# Side-chain replacements in a minibinder against a Nitrosomonas DUF3293 protein

The starting design was a 79-residue minibinder that laid its strands against the helices and one strand of a DUF3293 domain-containing protein from Nitrosomonas.

Target sequence: MTSKLPEILVAQYRLADYRVGSGTDAFIMHIDRYSAPMNKLMTAKQVSNAAIITAYNPLGRRQSAQNNREAHVTLQGALDRRAVCLIESTNLDPAGTWPDETGFCVLGVRFETVCALGLRFRQNAIVWIHNDAVPRLHLLR

Starting binder: MSKIKLVANELENGKYQVYLIETIEFKKNGKIFSQSLLIEEKEVSEEKAQEIMKGAEKEPGNHFEMEISLEEGIKLINQ

This is the structural model for those sequences.
Amino acid sequence: MTSKLPEILVAQYRLADYRVGSGTDAFIMHIDRYSAPMNKLMTAKQVSNAAIITAYNPLGRRQSAQNNREAHVTLQGALDRRAVCLIESTNLDPAGTWPDETGFCVLGVRFETVCALGLRFRQNAIVWIHNDAVPRLHLLR
Amino acid sequence: MSKIKLVANELENGKYQVYLIETIEFKKNGKIFSQSLLIEEKEVSEEKAQEIMKGAEKEPGNHFEMEISLEEGIKLINQ
Repeated sequence: MTSKLPEILVAQYRLADYRVGSGTDAFIMHIDRYSAPMNKLMTAKQVSNAAIITAYNPLGRRQSAQNNREAHVTLQGALDRRAVCLIESTNLDPAGTWPDETGFCVLGVRFETVCALGLRFRQNAIVWIHNDAVPRLHLLR
Repeated sequence: MSKIKLVANELENGKYQVYLIETIEFKKNGKIFSQSLLIEEKEVSEEKAQEIMKGAEKEPGNHFEMEISLEEGIKLINQ
């Protein structure tokens, strides 16, 4: 079974910068590339998995800043009940053609729970990081 | 590889959302591709969620999940 998502959109997700945190301690991850800082973080928190998830722009459709903020706060609440560690993240388009999307790097939440939250917030994809600290794109459509 | 699961998660209002999800994973050109497809979902009471998810262990964060066949999953979510 193949995804309903346009190939160009999936390619954009694969090429994005996935920034975790802010300030001098922030680091950037890329799909299919080992992340030493993520490995160190998961080790320090004694977890074997992590994910990047956003509530911005459901179905890949831009919405108002207010609606994105409200969704972000709602997602934060849902993740706070479940996560070992929750860090704000930003998905960045290196070409500058898409606006930044704020989300969360969540540690220690089960894969199916992250998928269910992504579906609840009508997201096209999440990023899943297994114990190898290699982020992988996981489509929800 | 393909797996079908029922997944139930508590909502802020104390009800649960139940999802019937198929997850597919495959490798192409050294890259891993994975996808979940939502087959059906339903908001239900906690009591109904526990009935649907009978036999599944409750996980942290008020999460239930169990592997299931497509036919049985559809039956349970629509009962």

In the binder's third strand, S34 and S36 paired backbone to backbone with target L139 and hydrogen-bonded to target H138. The second strand rested on target F111, A116 and L119, while acidic binder residues formed salt bridges with target R81, R110 and R120. All structures and binding effects described here came from computation rather than measurement. Each mutant was compared with the baseline, the best design up to that point.

## F26→E

The predicted interface after F26→E was more stable. In the binder's second strand, F26 had made no lasting target contact, whereas glutamate lay against target M1 and hydrogen-bonded to its backbone. Binder Y19 also gained contact with target L119, and binder Q35 with target M1. This mutant became the baseline.

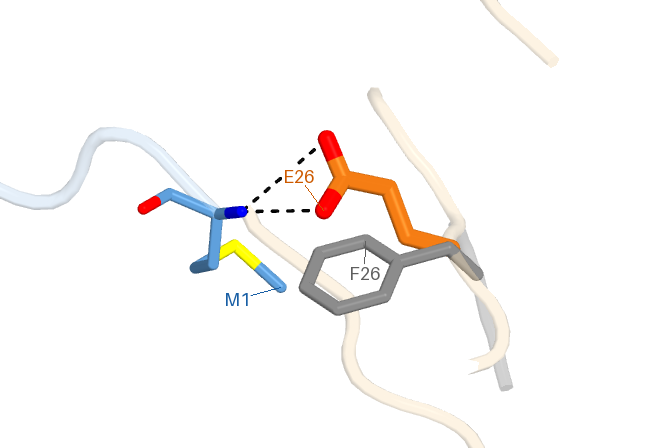
F26→E beside target M1, with the old side chain gray, the new one orange and target residues blue. The close-ups each come from a single predicted structure, whose polar contacts are dashed; only those that persist from model to model count as bonds in the text.

## E59→Q

Modelling E59→Q suggested poorer binding. The binder's loop glutamate had formed a salt bridge with target R110. Glutamine, similar in size but neutral, kept only the packing, which implied that the charge mattered. E59 was retained.

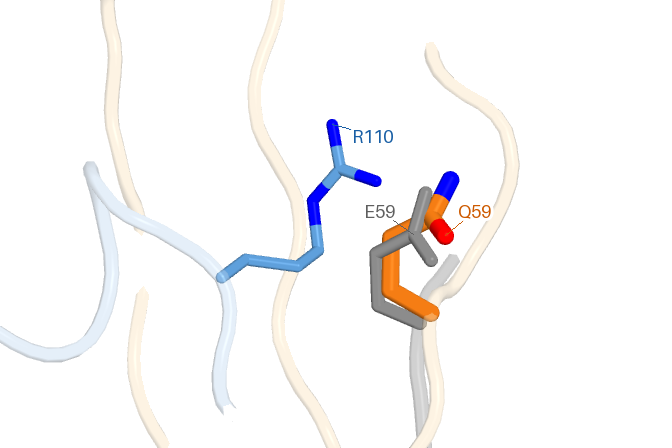
E59→Q with target R110.

## S34→D

Introduced into this binder, S34→D was a large predicted setback. The third-strand serine had hydrogen-bonded to target H138 and paired with target L139, but the mutant could not be placed reliably. A charged group may have been hard to accommodate where the strands met. S34 stayed.

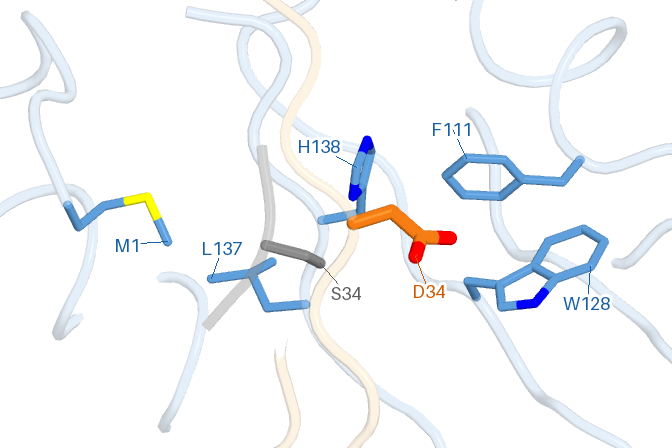
S34→D overlaid on the earlier pose, with target M1, F111, W128, L137 and H138.

## S36→G

S36→G appeared highly detrimental to predicted binding. Serine had bonded to target H138 and L139, whereas glycine bonded to target N39 and N131 in a different pose. Glycine lacks a hydroxyl and favors strands poorly, so it may have loosened the original pairing. It was rejected.

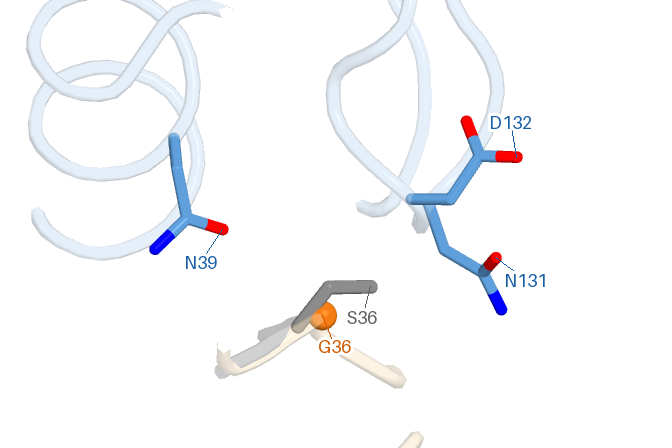
S36→G with the old binder overlaid on the new pose, near target N39, N131 and D132.

## Q35→M and E65→I

The computed verdict on Q35→M with E65→I was improved binding. Binder M35 gave up glutamine's hydrogen bond to the target T2 backbone and nestled against target T2, S3 and L139. In the fourth strand, I65 traded a salt bridge with target R110 for packing on it, and removed a negative charge beside target E112. Binder H63 lost its contacts with target T113. Both replacements entered the baseline, although neither could be credited alone.

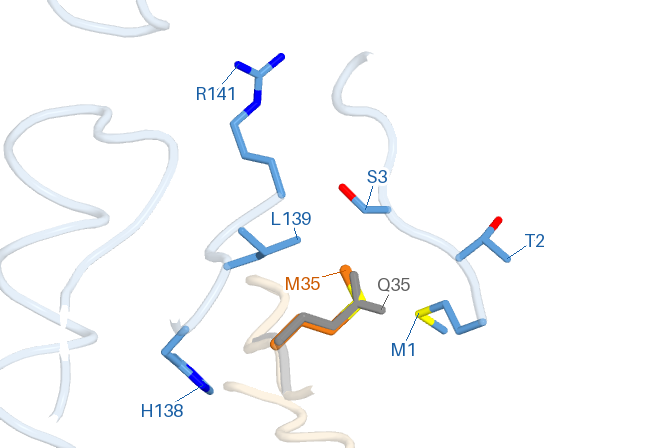
Q35→M among target M1, T2, S3, H138, L139 and R141.

## M35→T

The interface after M35→T was predicted to be less stable. Threonine still touched target S3 and L139 but no longer T2, suggesting that methionine's longer reach was useful. Binder H63 regained target T113, yet M35 remained the preferred residue.

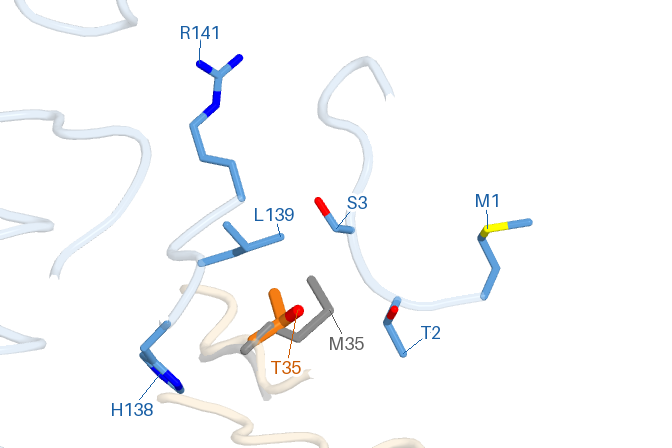
M35→T near target M1, T2, S3 and L139.

## Y19→E

Calculations on Y19→E pointed to poorer binding. Both second-strand residues touched target A116, but a carboxylate probably suited that nonpolar helix surface less than an aromatic ring. Among other shifts, binder V7 lost target E112 and binder E10 lost its backbone bond to target R82. Y19 was kept.

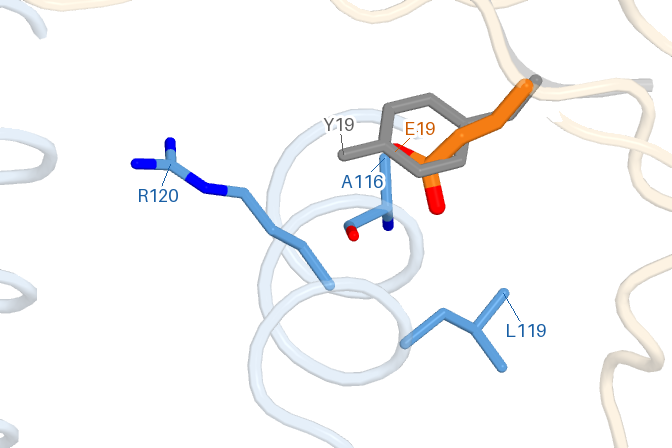
Y19→E beside target A116, L119 and R120.

## E59→W

In this binder, E59→W was a major setback for computed binding. It removed the salt bridge with target R110 and left no dependable pose. As with glutamine, the missing charge was a likely cause, perhaps compounded by the bulky ring. The baseline was unchanged.

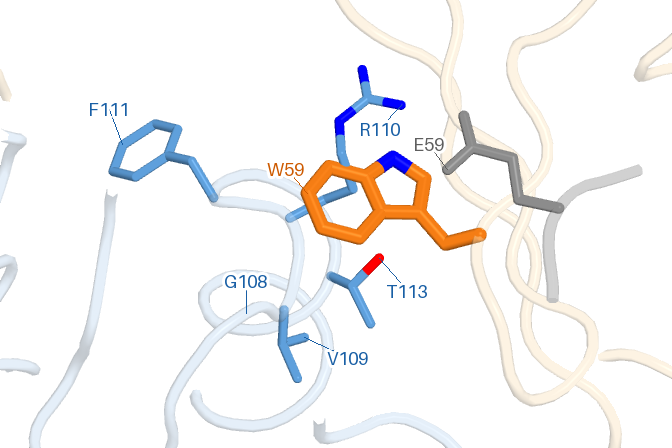
E59→W overlaid on the earlier pose, near target R110, F111 and T113.

## E10→R

E10→R appeared severely detrimental to modelled binding. The first-strand glutamate had formed a salt bridge with target R81 and a backbone hydrogen bond to target R82. The mutant's placement was uncertain, plausibly because a positive charge now faced two arginines. E10 was retained.

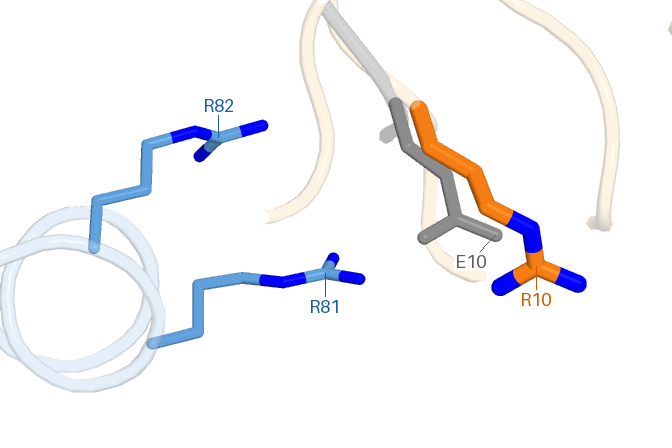
E10→R overlaid on the earlier pose, with target R81 and R82.

## S36→L

The predicted verdict on S36→L was reduced binding. Leucine preserved the pairing with target L139 and added contacts with target C115, L119 and L140, but lost the hydrogen bonds to target H138. Binder I21 also lost target L119. Together with the glycine result, this suggested that extra nonpolar contact could not substitute for serine's hydroxyl. S36 stayed.

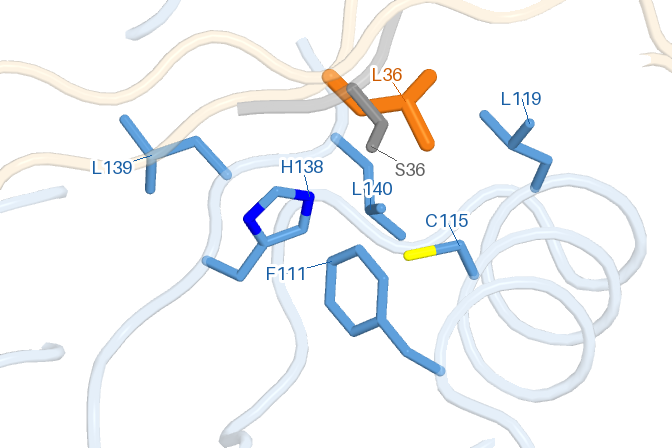
S36→L among target C115, L119, H138, L139 and L140.

## I65→N

The modelled interface after I65→N was far less stable. Isoleucine had lain against target R110 and E112, while asparagine touched only E112. A branched nonpolar residue probably both covered the aliphatic stems of these side chains and supported the binder's strand better. I65 was kept.

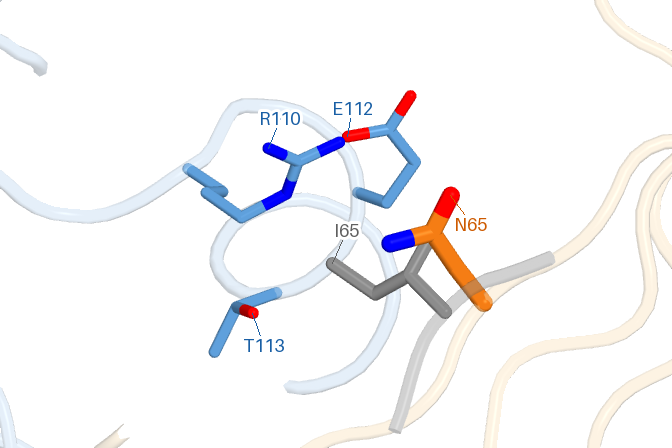
I65→N with target R110, E112 and T113.

## H63→D

Modelling H63→D suggested better binding. The binder's loop histidine had only grazed target R82, R110 and T113, whereas aspartate formed a salt bridge with R82, a likely source of the gain. Binder P60 also met target R82, and the backbone bond from binder G61 moved from target R82 to R81. This mutant became the baseline.

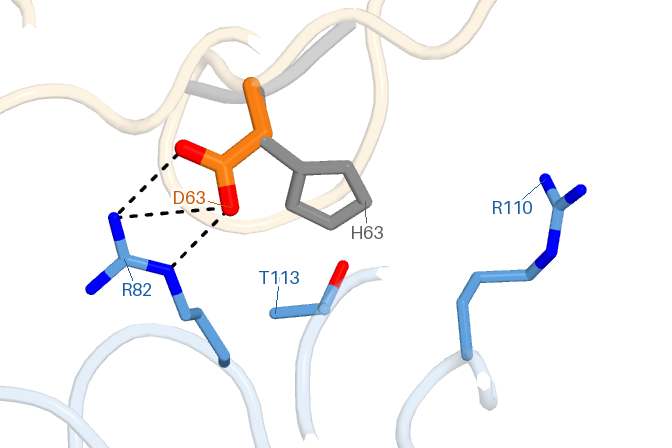
H63→D near target R82, R110 and T113.

## M35→R and I65→S

Introduced together, M35→R and I65→S were a predicted setback. Arginine kept methionine's contacts and added a hydrogen bond to the target T2 backbone. Serine lost target R110, as asparagine had, and binder V7, F33 and P60 each lost a contact. Position 65 was a plausible cause, but the effects were not separated. Neither replacement was kept.

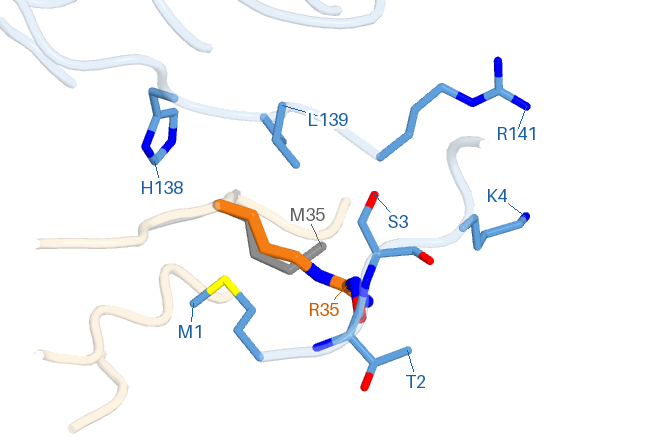
M35→R near target M1, T2, S3 and L139.

## I24→Q

I24→Q appeared inconsequential for predicted binding. Both second-strand residues touched target M1, although binder F33 lost its own contact there. This terminal contact evidently tolerated a polar side chain. The baseline kept I24.

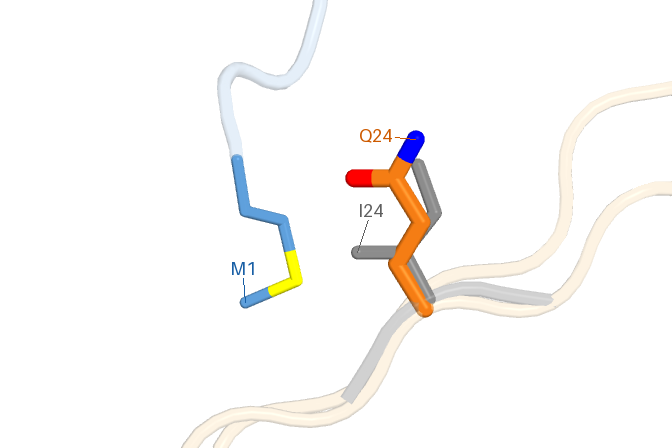
I24→Q beside target M1.

## N9→S

The computed verdict on N9→S was essentially unchanged binding. In the first strand, asparagine had only brushed target R82, T113, A116 and L117. Serine hydrogen-bonded to R82, but the added bond brought no clear benefit, and N9 stayed.

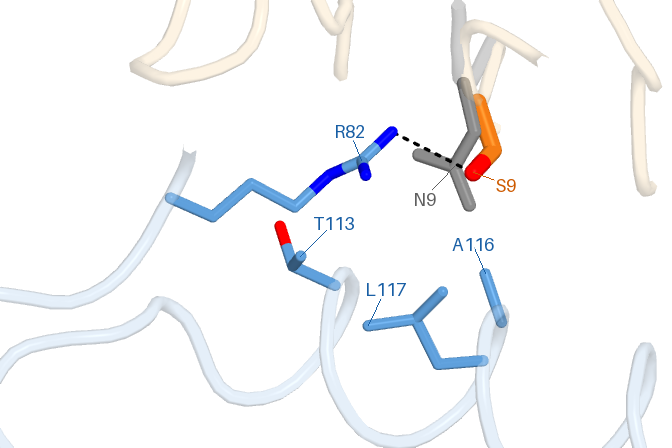
N9→S among target R82, T113, A116 and L117.

## E26→R

The interface after E26→R was predicted to be about as stable as before. Arginine scarcely reached target M1, which glutamate had contacted, and E26 was retained. Tolerance of the opposite charge suggested that the earlier gain owed more to removing phenylalanine than to adding an acid, though the contacts did not show why.

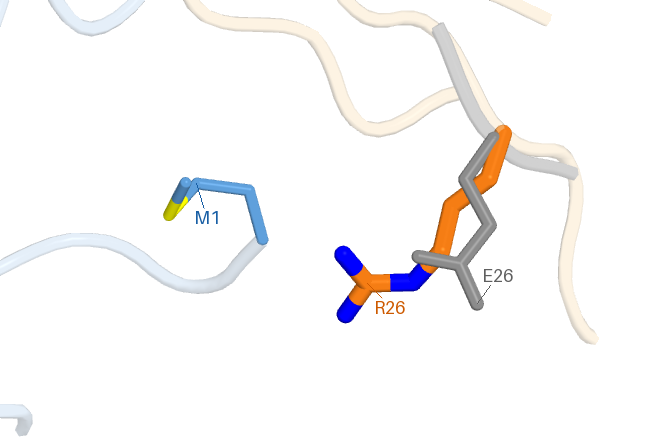
E26→R beside target M1.

## I24→W

Calculations on I24→W indicated little change in binding. Tryptophan rested on target M1 as isoleucine and glutamine had, so the position seemed indifferent to size as well as polarity. The replacement was not adopted.

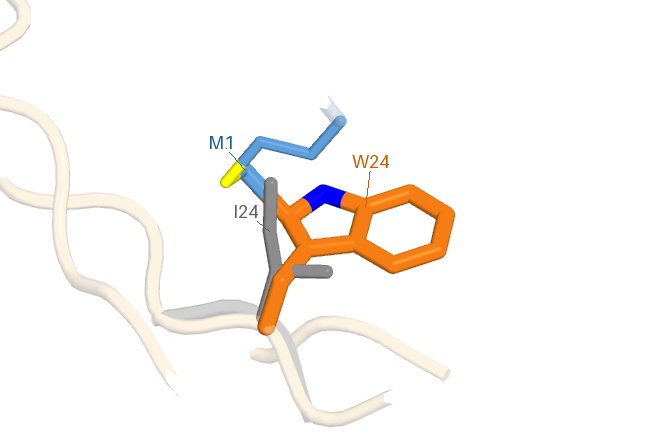
I24→W beside target M1.

## N9→M

In this binder, N9→M was a neutral change for predicted binding. Methionine turned asparagine's glancing contacts into packing against target R82, A116 and L117, while binder F33 lost target M1. As with serine, closer contact gave no clear advantage, and N9 was kept.

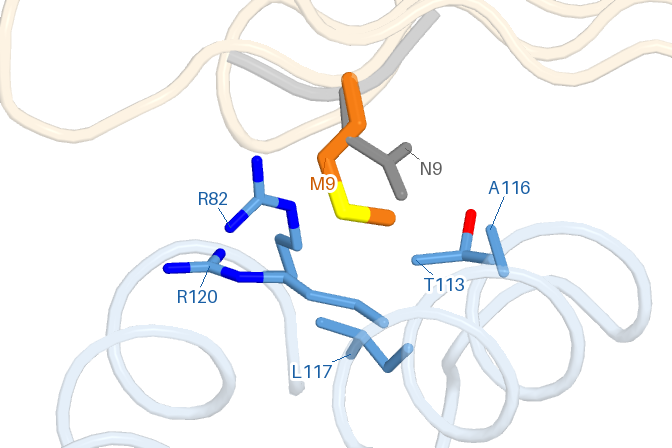
N9→M among target R82, A116, L117 and R120.

## The resulting design and the target's preferences

The best design carried F26→E, Q35→M, H63→D and E65→I. It had a confidently modelled interface and was predicted to bind far better than the starting design.

Final binder: MSKIKLVANELENGKYQVYLIETIEEKKNGKIFSMSLLIEEKEVSEEKAQEIMKGAEKEPGNDFIMEISLEEGIKLINQ

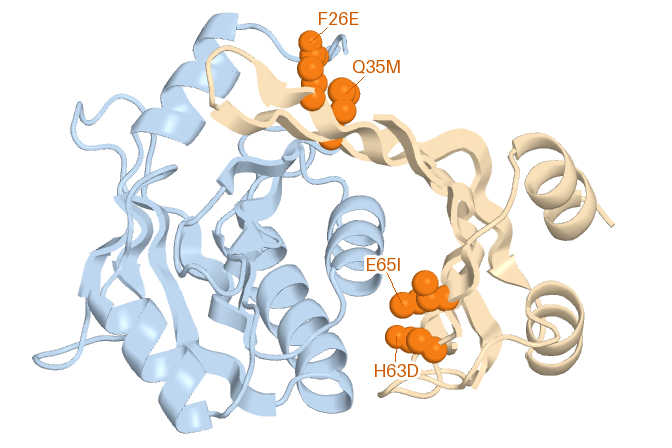
The final complex, with the target pale blue, the binder pale orange and side chains that differ from the start as orange spheres.

The predictions favored a binder strand paired with target L139, with serines at positions 34 and 36 hydrogen-bonding to target H138 and a long side chain such as methionine between them. They also favored acids facing the target's arginines: binder E10 at R81, D63 at R82 and E59 at R110. Nonpolar surface was preferred where binder Y19 met target A116 and where binder I65 covered target R110 and E112.

The changes to avoid were replacing either serine, neutralizing binder position 59, reversing the charge at 10, putting an acid at 19, shortening 35 to threonine, or placing a small polar residue at 65. Binder positions 9 and 24 tolerated varied side chains, and position 26 accepted either charge, so added contacts there offered little predicted return.